# Fitting a minibinder to ribosomal protein uL18

A tyrosine on a beta strand marked the binding site on the target, bacterial large ribosomal subunit protein uL18. Hydrophobic side chains lay nearby, bordered by arginines and lysines. The binder was a helical protein of 68 residues.

Target sequence: MKNITSQQRRLRRRMRSRSRMNGSATTPRISVFRSLRGMYAQLIDDENSKILTSVNSKTDFDKAEDVGERKGKVAVAFVLGKKLALKAKELNITSAVFDRSGYLYHGRVQAVAEGARENGLQF

Starting binder: MTRNERFVALMNLLIEEVGGTPDEYMHFYYDNGLDIDEIVKENAGMSVEDIAKILVPIIRRKMKEAAQ

Folding the sequences together gives this model.
């Protein structure tokens, strides 16, 4: 395993940024997580330390969705964003804050945000 | 309950029982080889409460090890 110190520095930056971004039940925090097996996007209520809803690339991908010219994992991420916004509507949530503390410059993170906005989630 | 709803319910129960934040669990679990979604899938016949009873001591041990 290489560059363990680099991973620790990245974690510290994430923790500092998250302390500045707080979701609530009415304006939850959008958090994106990428794993080796897929991708998650969640609405988080930081005031109660609770996950309000979650979308998962393994269970919530719908290939019938319009992704524009997006392809591959970026297209999957866009669909997840659209799905997250639909779940937010089911919970009567129209506003959120987008968590920028993760892997900031990957096309998939941006695609989640674009999909969520397309289906009406405001942030 | 759908698989995803069971995942959310289990995650929230684990946070309640062990403490911590949702972000800590996503990063910590997957960095430490605990795929909570796969556990929910493979144990569809168990309640989330019963799954949590098995997982809580494991997670507490892993969190204690990570703090060292």
């Amino acid at each position: 395993m290489k560059n363990i110190t680099s991973q620790q520095r990245r974690l510290r930056r994430r923790m500092r940024s998250r302390s500045r971004m707080n979701g609530s039940a009415t304006t939850p925090r959008i958090s994106v997580f990428r794993s080796l097996r897929g991708m998650y996007a969640q609405l988080i209520d930081d005031e109660n330390s609770k996950i309000l809803t979650s979308v998962n690339s393994k269970t919530d991908f719908d290939k019938a969705e319009d992704v524009g010219e997006r392809k591959g994992k970026v297209a999957v991420a866009f669909v997840l964003g659209k799905k997250l916004a639909l779940k937010a509507k089911e919970l009567n949530i129209t506003s959120a804050v987008f968590d920028r503390s993760g892997y900031l410059y990957h096309g998939r993170v941006q695609a989640v945000a674009e999909g969520a906005r397309e289906n009406g989630l405001q942030f | 309950m759908t698989r995803n709803e069971r995942f959310v319910a289990l995650m929230n129960l684990l946070i309640e029982e062990v403490g911590g934040t949702p972000d800590e669990y996503m990063h910590f679990y997957y960095d430490n080889g605990l795929d909570i979604d796969e556990i929910v899938k493979e144990n569809a016949g168990m309640s989330v409460e019963d799954i949590a009873k098995i997982l809580v001591p494991i997670i507490r041990r892993k969190m204690k090890e990570a703090a060292q």

All structures and outcomes here were computed, not measured. Each design was made from, and compared with, the best so far, called the working design.

Initially, the binder's first helix laid Phe7, Val8 and Met11 along a target surface formed by Tyr40 and the stretch from Ile51 to Ser54. Its second helix reached the target's Phe33, Tyr40 and Ile44. Changes below always refer to binder residues.

## Design 1

Phenylalanine 7 to valine, aspartate 23 to lysine, tyrosine 30 to phenylalanine and glutamate 38 to glutamine — predicted call: worse. Val7 no longer reached the target's Tyr40 and Ser54, and Phe30 lacked the hydroxyl that had bonded to that tyrosine. Lys23 gave up salt bridges to the target's Arg18 and Arg29, while Gln38 lost only faint contacts. The binder shifted, and no single change could be blamed.

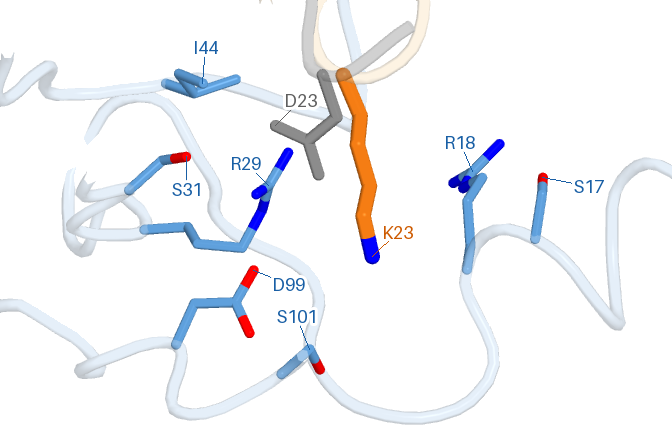
Aspartate 23 to lysine near target Arg18, Arg29 and Asp99, with the old side chain gray, the new one orange and target residues blue. In every panel, a dashed line is a polar contact in that particular model; the text follows the consensus of the predictions, so the two can differ.

## Design 2

What asparagine 4 to serine, glutamate 24 to tyrosine, tyrosine 25 to arginine and alanine 66 to glutamate produced was tighter predicted binding. Ser4 preserved hydrogen bonds to the target's Ser54 backbone and Lys87, and position 25 stayed out of contact. Tyr24 now rested against the target's Arg13, while Glu66, in the fourth helix, formed salt bridges with Arg9 and Arg13. Engaging this basic helix plausibly helped, although no change was isolated. All four entered the working design.

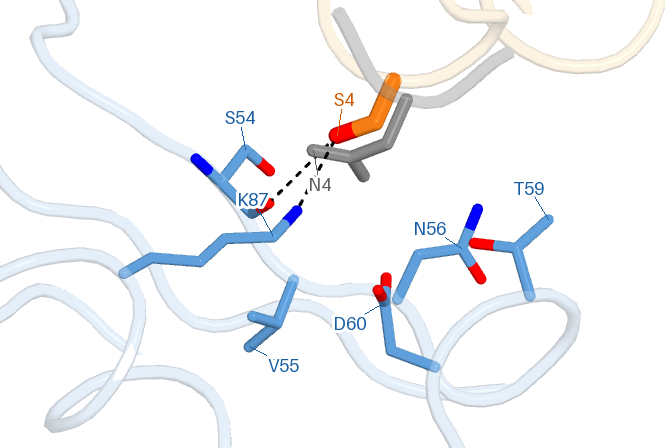
Asparagine 4 to serine beside target Ser54 and Lys87.

## Design 3

With aspartate 37 changed to glutamate, the binder was expected to bind less well. This third-helix residue exchanged its hydrogen bond to the target's Asn56 for contact with Tyr40. Its charge was unchanged, so the extra methylene probably placed the carboxylate less favorably. Asp37 stayed.

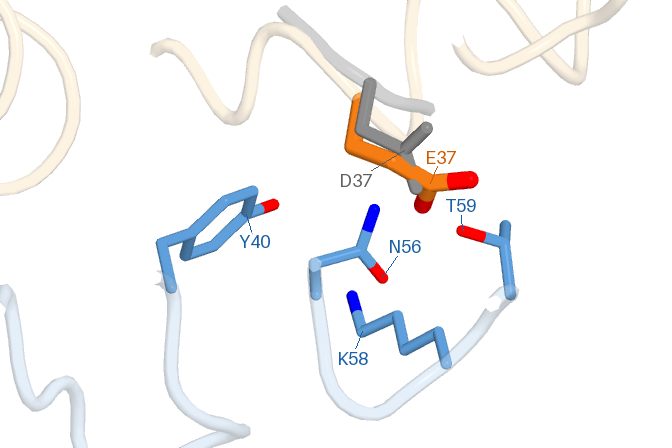
Aspartate 37 to glutamate among target Tyr40, Asn56, Lys58 and Thr59.

## Design 4

Arginine 3 to histidine and asparagine 12 to valine — predicted call: far worse. Arg3 had leaned on the target's Thr59, and Asn12 had lain against Lys50 and Ile51, hydrogen-bonding to the latter's backbone. Valine's side chain cannot make that bond, but the variant could not be placed reliably, so this explanation remained tentative. Both changes were dropped.

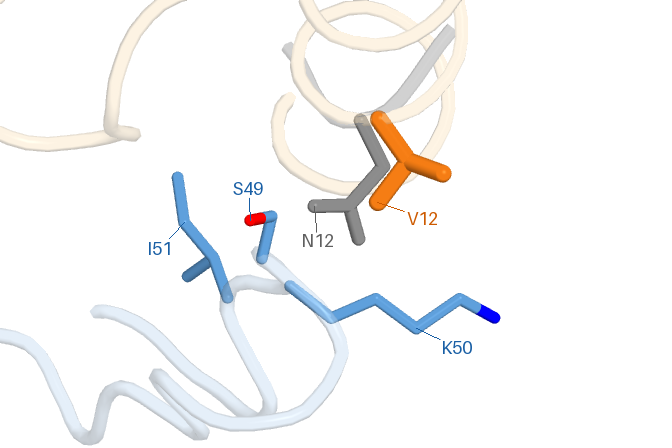
Asparagine 12 to valine, overlaid on the working design's pose near target Lys50 and Ile51.

## Design 5

Serine 4 to leucine produced much weaker predicted binding. Leucine still touched the target's Ser54 and Lys87 but could hydrogen-bond to neither. A greasy side chain probably shielded these polar groups from water while offering nothing in return. Ser4 stayed.

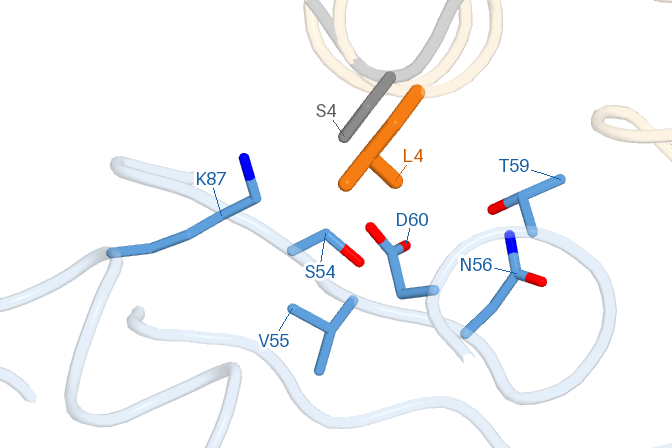
Serine 4 to leucine beside target Ser54 and Lys87.

## Design 6

When phenylalanine 7 became arginine, the binder was predicted to bind worse. Arg7 hydrogen-bonded to the target's Ser54 and Thr59 and paired with Asp60. However, it abandoned Tyr40 and brought positive charge near Lys87, while the binder's Ser4 lost its bond to the Ser54 backbone. The new polar contacts apparently did not repay these costs, and Phe7 was retained.

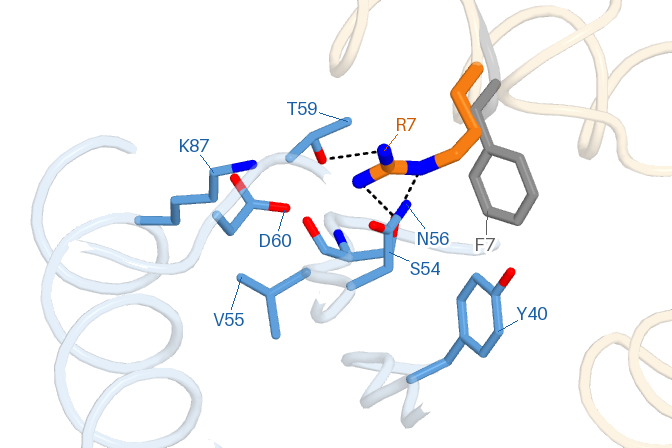
Phenylalanine 7 to arginine among target Tyr40, Ser54, Thr59, Asp60 and Lys87.

## Design 7

Threonine 21 to tyrosine, aspartate 23 to alanine, aspartate 37 to leucine and glutamate 38 to glycine — predicted call: far worse. Ala23 lost the salt bridge to the target's Arg29. Leu37 nestled against the target's Tyr40 and Lys58 but forfeited the hydrogen bond to Asn56. Neither Tyr21 nor Gly38 made lasting contact, and the binder moved. Stripping acids from beside a basic surface may have hurt, as may putting flexible glycine in a helix. None was kept.

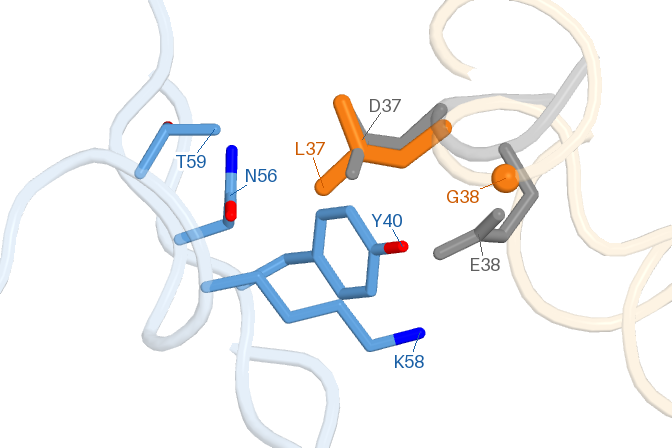
Aspartate 37 to leucine and glutamate 38 to glycine near target Tyr40, Asn56 and Lys58.

## Design 8

What aspartate 23 to glutamate and tyrosine 30 to tryptophan produced was far weaker modelled binding. Glu23 still paired with the target's Arg29 and still lay near Asp99, but lost touch with Ile44. Trp30 kept its contacts with the target's Phe33 and Ser35 and added Leu36. These modest differences hardly explained the decline, though either larger side chain may have fitted poorly. Both were discarded.

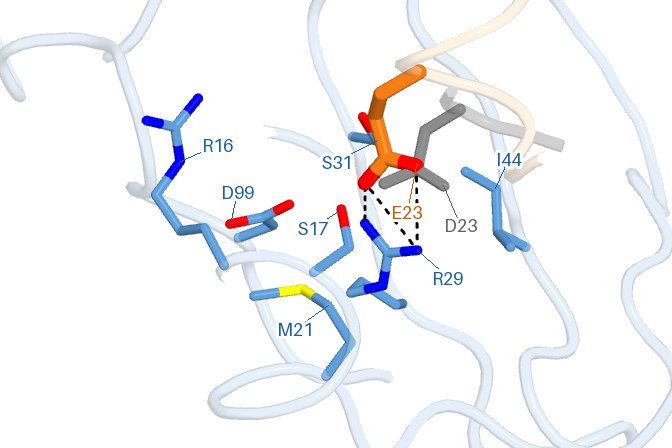
Aspartate 23 to glutamate near target Arg29, Ile44 and Asp99.

## Design 9

With serine 4 changed to glutamate, isoleucine 15 to valine, tyrosine 24 to glutamate and histidine 27 to tyrosine, the binder was predicted to bind about equally well. Glu4 replaced serine's hydrogen bonds with a salt bridge to the target's Lys87, and Val15, like isoleucine, only grazed Ser49. Glu24 let go of the target's Arg13, whereas Tyr27 stayed against Phe33 and bonded to Tyr103. Gains and losses may have cancelled. The working design stood.

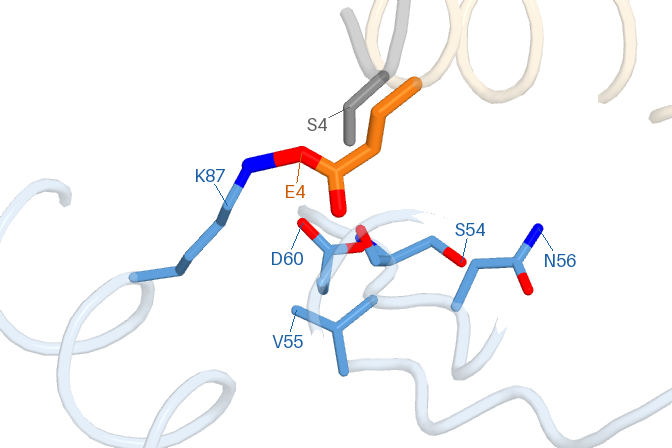
Serine 4 to glutamate beside target Ser54 and Lys87.

## Design 10

Proline 22 to serine, aspartate 23 to tyrosine, aspartate 35 to tryptophan and aspartate 37 to leucine — predicted call: far worse. No dependable arrangement of the complex emerged. Pro22 had covered the target's Ile44 and Ile51, while the aspartates had engaged its Arg29, Arg37, Lys58 and Asn56. Nonpolar and polar contacts were disturbed together, so their costs could not be separated. The set was rejected.

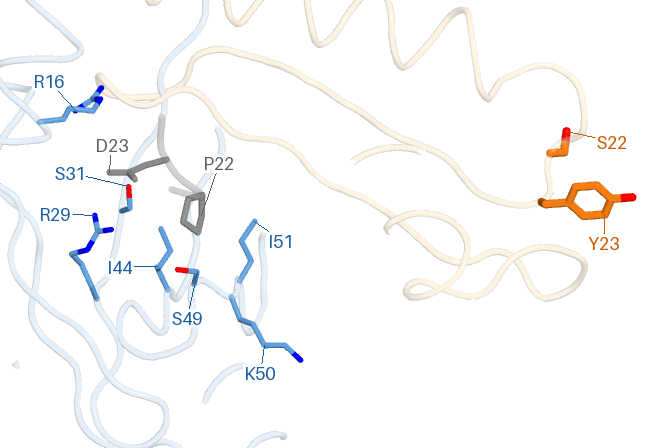
Proline 22 to serine and aspartate 23 to tyrosine, overlaid on the working design's pose near target Arg29, Ile44 and Ile51.

## Design 11

Asparagine 12 to phenylalanine and aspartate 35 to asparagine gave much weaker predicted binding. The binder's position was again uncertain. Phenylalanine could not supply the hydrogen bond to the target's Ile51 backbone, and neutral Asn35 could not form salt bridges with its Arg37 and Lys58. The parallel with design 4 implicated Asn12, although it was never changed alone. Both original residues stayed.

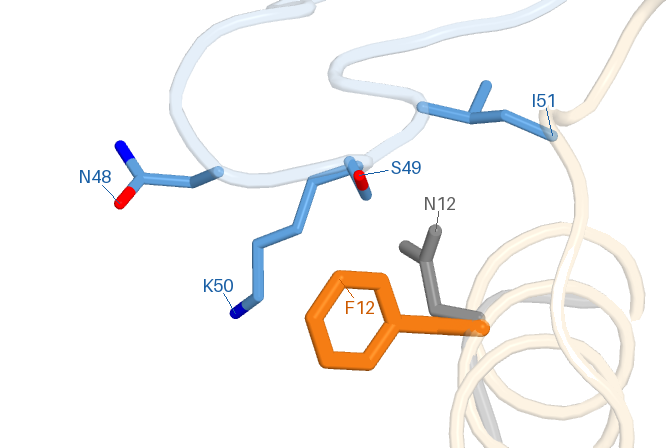
Asparagine 12 to phenylalanine, overlaid on the working design's pose near target Lys50 and Ile51.

## Design 12

When phenylalanine 7 became arginine, methionine 26 phenylalanine, aspartate 31 glutamate and isoleucine 54 alanine, the binder was expected to bind worse. Arg7 repeated its exchange of the target's Tyr40 for polar partners. Phe26 preserved contact with the target's Phe33 and Tyr40, Glu31 reached Gln8, and Ala54 lay off the interface. The binder shifted, and its Arg3 and Ser4 lost contacts. Arginine alone had already been unfavorable, and its companions did not rescue it. None was adopted.

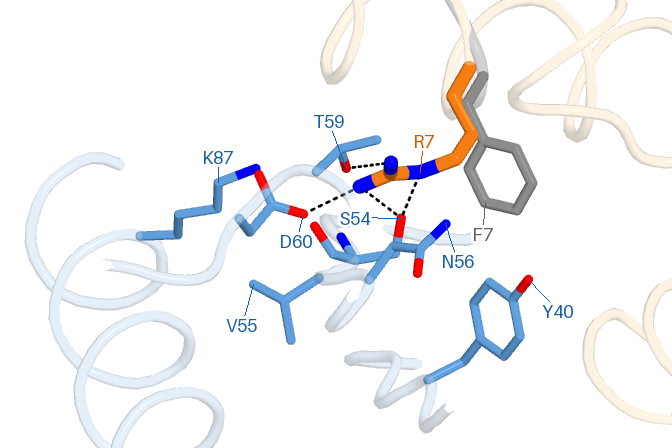
Phenylalanine 7 to arginine near target Tyr40, Ser54, Asp60 and Lys87.

## Design 13

Phenylalanine 7 to serine, valine 8 to threonine, isoleucine 15 to serine and tyrosine 24 to aspartate — predicted call: far worse. Ser7 and Ser15 made no lasting contact. Thr8 bonded to the target's Ser54 but lost Thr53, and Asp24 left Arg13 for a salt bridge with Arg14. As in design 6, new polar bonds seemingly could not replace nonpolar packing by the first helix. The working design was kept.

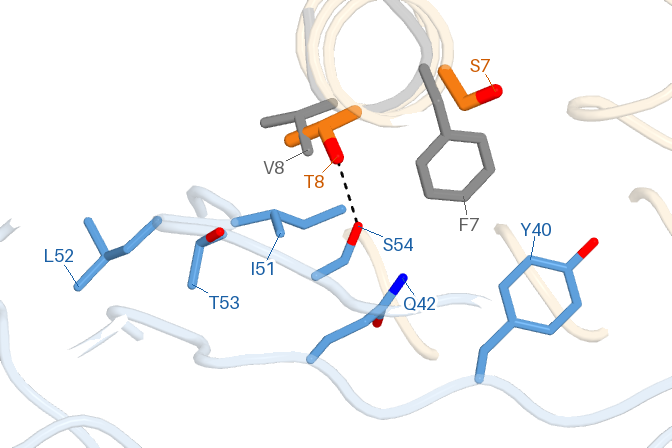
Valine 8 to threonine and phenylalanine 7 to serine near target Tyr40, Ile51, Thr53 and Ser54.

## Design 14

What threonine 2 to serine and tyrosine 29 to phenylalanine produced was tighter predicted binding. Neither position, one before the first helix and one within the second, held contact with the target before or after. The contacts did not explain the gain, which may have come from the binder's own fold. Both changes were carried forward.

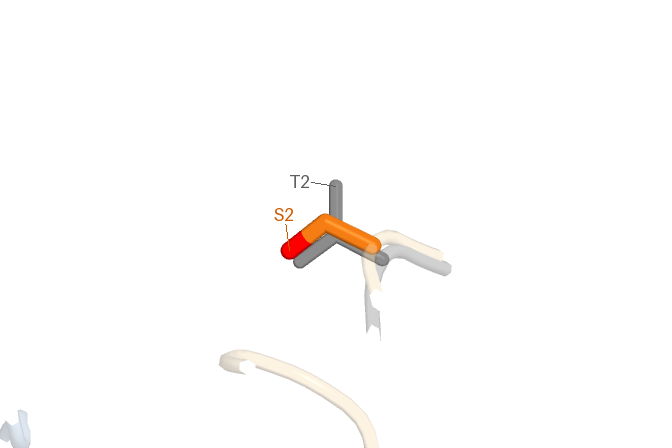
Threonine 2 to serine, with no target residue close enough to be drawn.

## Design 15

With serine 4 changed to aspartate, the binder was predicted to bind about as well as before. Asp4 lost the hydrogen bonds to the target's Ser54 and Lys87 and merely brushed the surface. Those bonds therefore seemed dispensable, suggesting that leucine's penalty in design 5 came from its hydrophobic bulk. Ser4 remained.

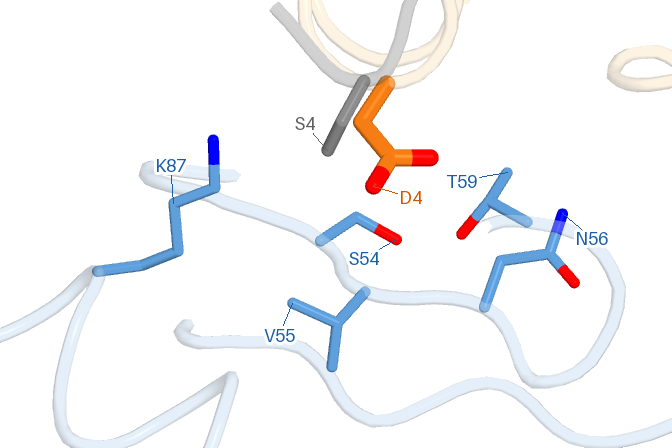
Serine 4 to aspartate near target Ser54, Asn56, Thr59 and Lys87.

## Design 16

Aspartate 23 to serine — predicted call: better. Aspartate had paired with the target's Arg29 and bonded to Ser31, but sat close to the like charge of Asp99. Serine hydrogen-bonded to Arg29 without that repulsion, the likely benefit. Nearby, the binder's Thr21 gained contact with the target's Met21, and its Tyr24 engaged Arg13. Lysine, alanine, glutamate and tyrosine, each tried among other changes, had not offered a small, neutral, polar side chain here. Ser23 joined the working design.

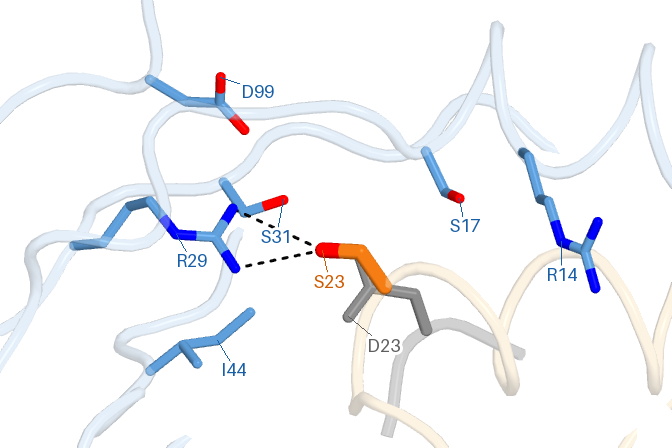
Aspartate 23 to serine among target Arg29, Ser31 and Asp99.

## Design 17

Valine 8 to glutamine, glutamate 38 to valine, glutamate 66 to phenylalanine and glutamine 68 to aspartate produced far weaker predicted binding. The complex could not be modelled with confidence. Val8 had lain against the target's Ile51, Thr53 and Ser54, Glu38 had paired with its Lys58, and Glu66 with its Arg9 and Arg13. Gln68 had only skimmed the target's Ser6. Any of the first three changes could have been costly, and all four were dropped.

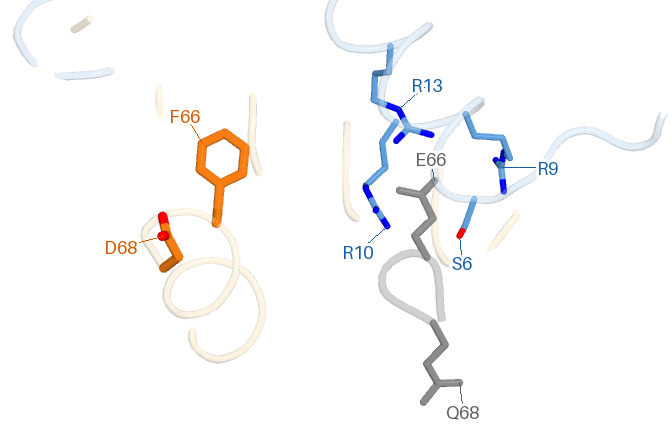
Glutamate 66 to phenylalanine and glutamine 68 to aspartate, overlaid on the working design's pose near target Ser6, Arg9, Arg10 and Arg13.

## What the target favored

Design 16 was the best overall, with a confidently modelled interface and far better predicted binding than the start. It carried Ser2, Ser4, Ser23, Tyr24, Arg25, Phe29 and Glu66.

Final binder: MSRSERFVALMNLLIEEVGGTPSYRMHFFYDNGLDIDEIVKENAGMSVEDIAKILVPIIRRKMKEEAQ

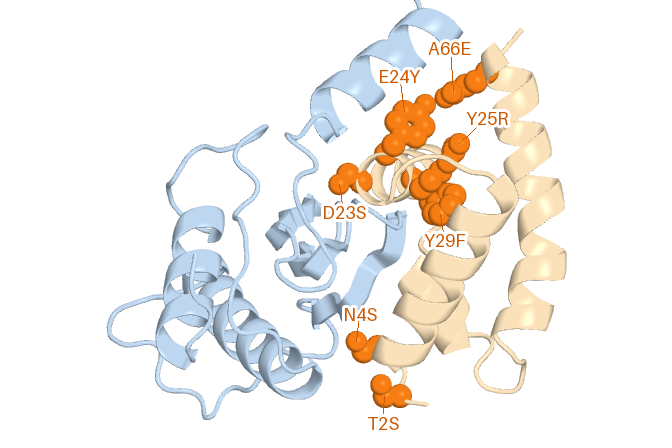
The final complex, with the target pale blue, the binder pale orange and side chains differing from the start as orange spheres.

The predictions favored a largely nonpolar center. The binder's Phe7, Met26 and Tyr30 gathered around the target's Tyr40, the latter two also meeting Phe33, while its Val8, Met11 and Pro22 covered the target's Ile51. Around this center they favored a small, uncharged hydrogen-bonding residue at binder position 23, a polar one at 4, and aspartate over glutamate at 37.

Evidence from grouped changes also supported keeping the binder's Asn12 for the target's Ile51 backbone, acids at 35 and 38 for its Lys58, and Glu66 for its Arg9 and Arg13. The binder's Tyr24, His27, Phe28 and Asp31 also met that last arginine in the final model.

The predictions argued against replacing the ring at position 7, putting a bulky hydrophobic residue at 4, or stripping several acids from the rim. Even on this basic target, they disfavored an acid at position 23, beside the target's own Asp99.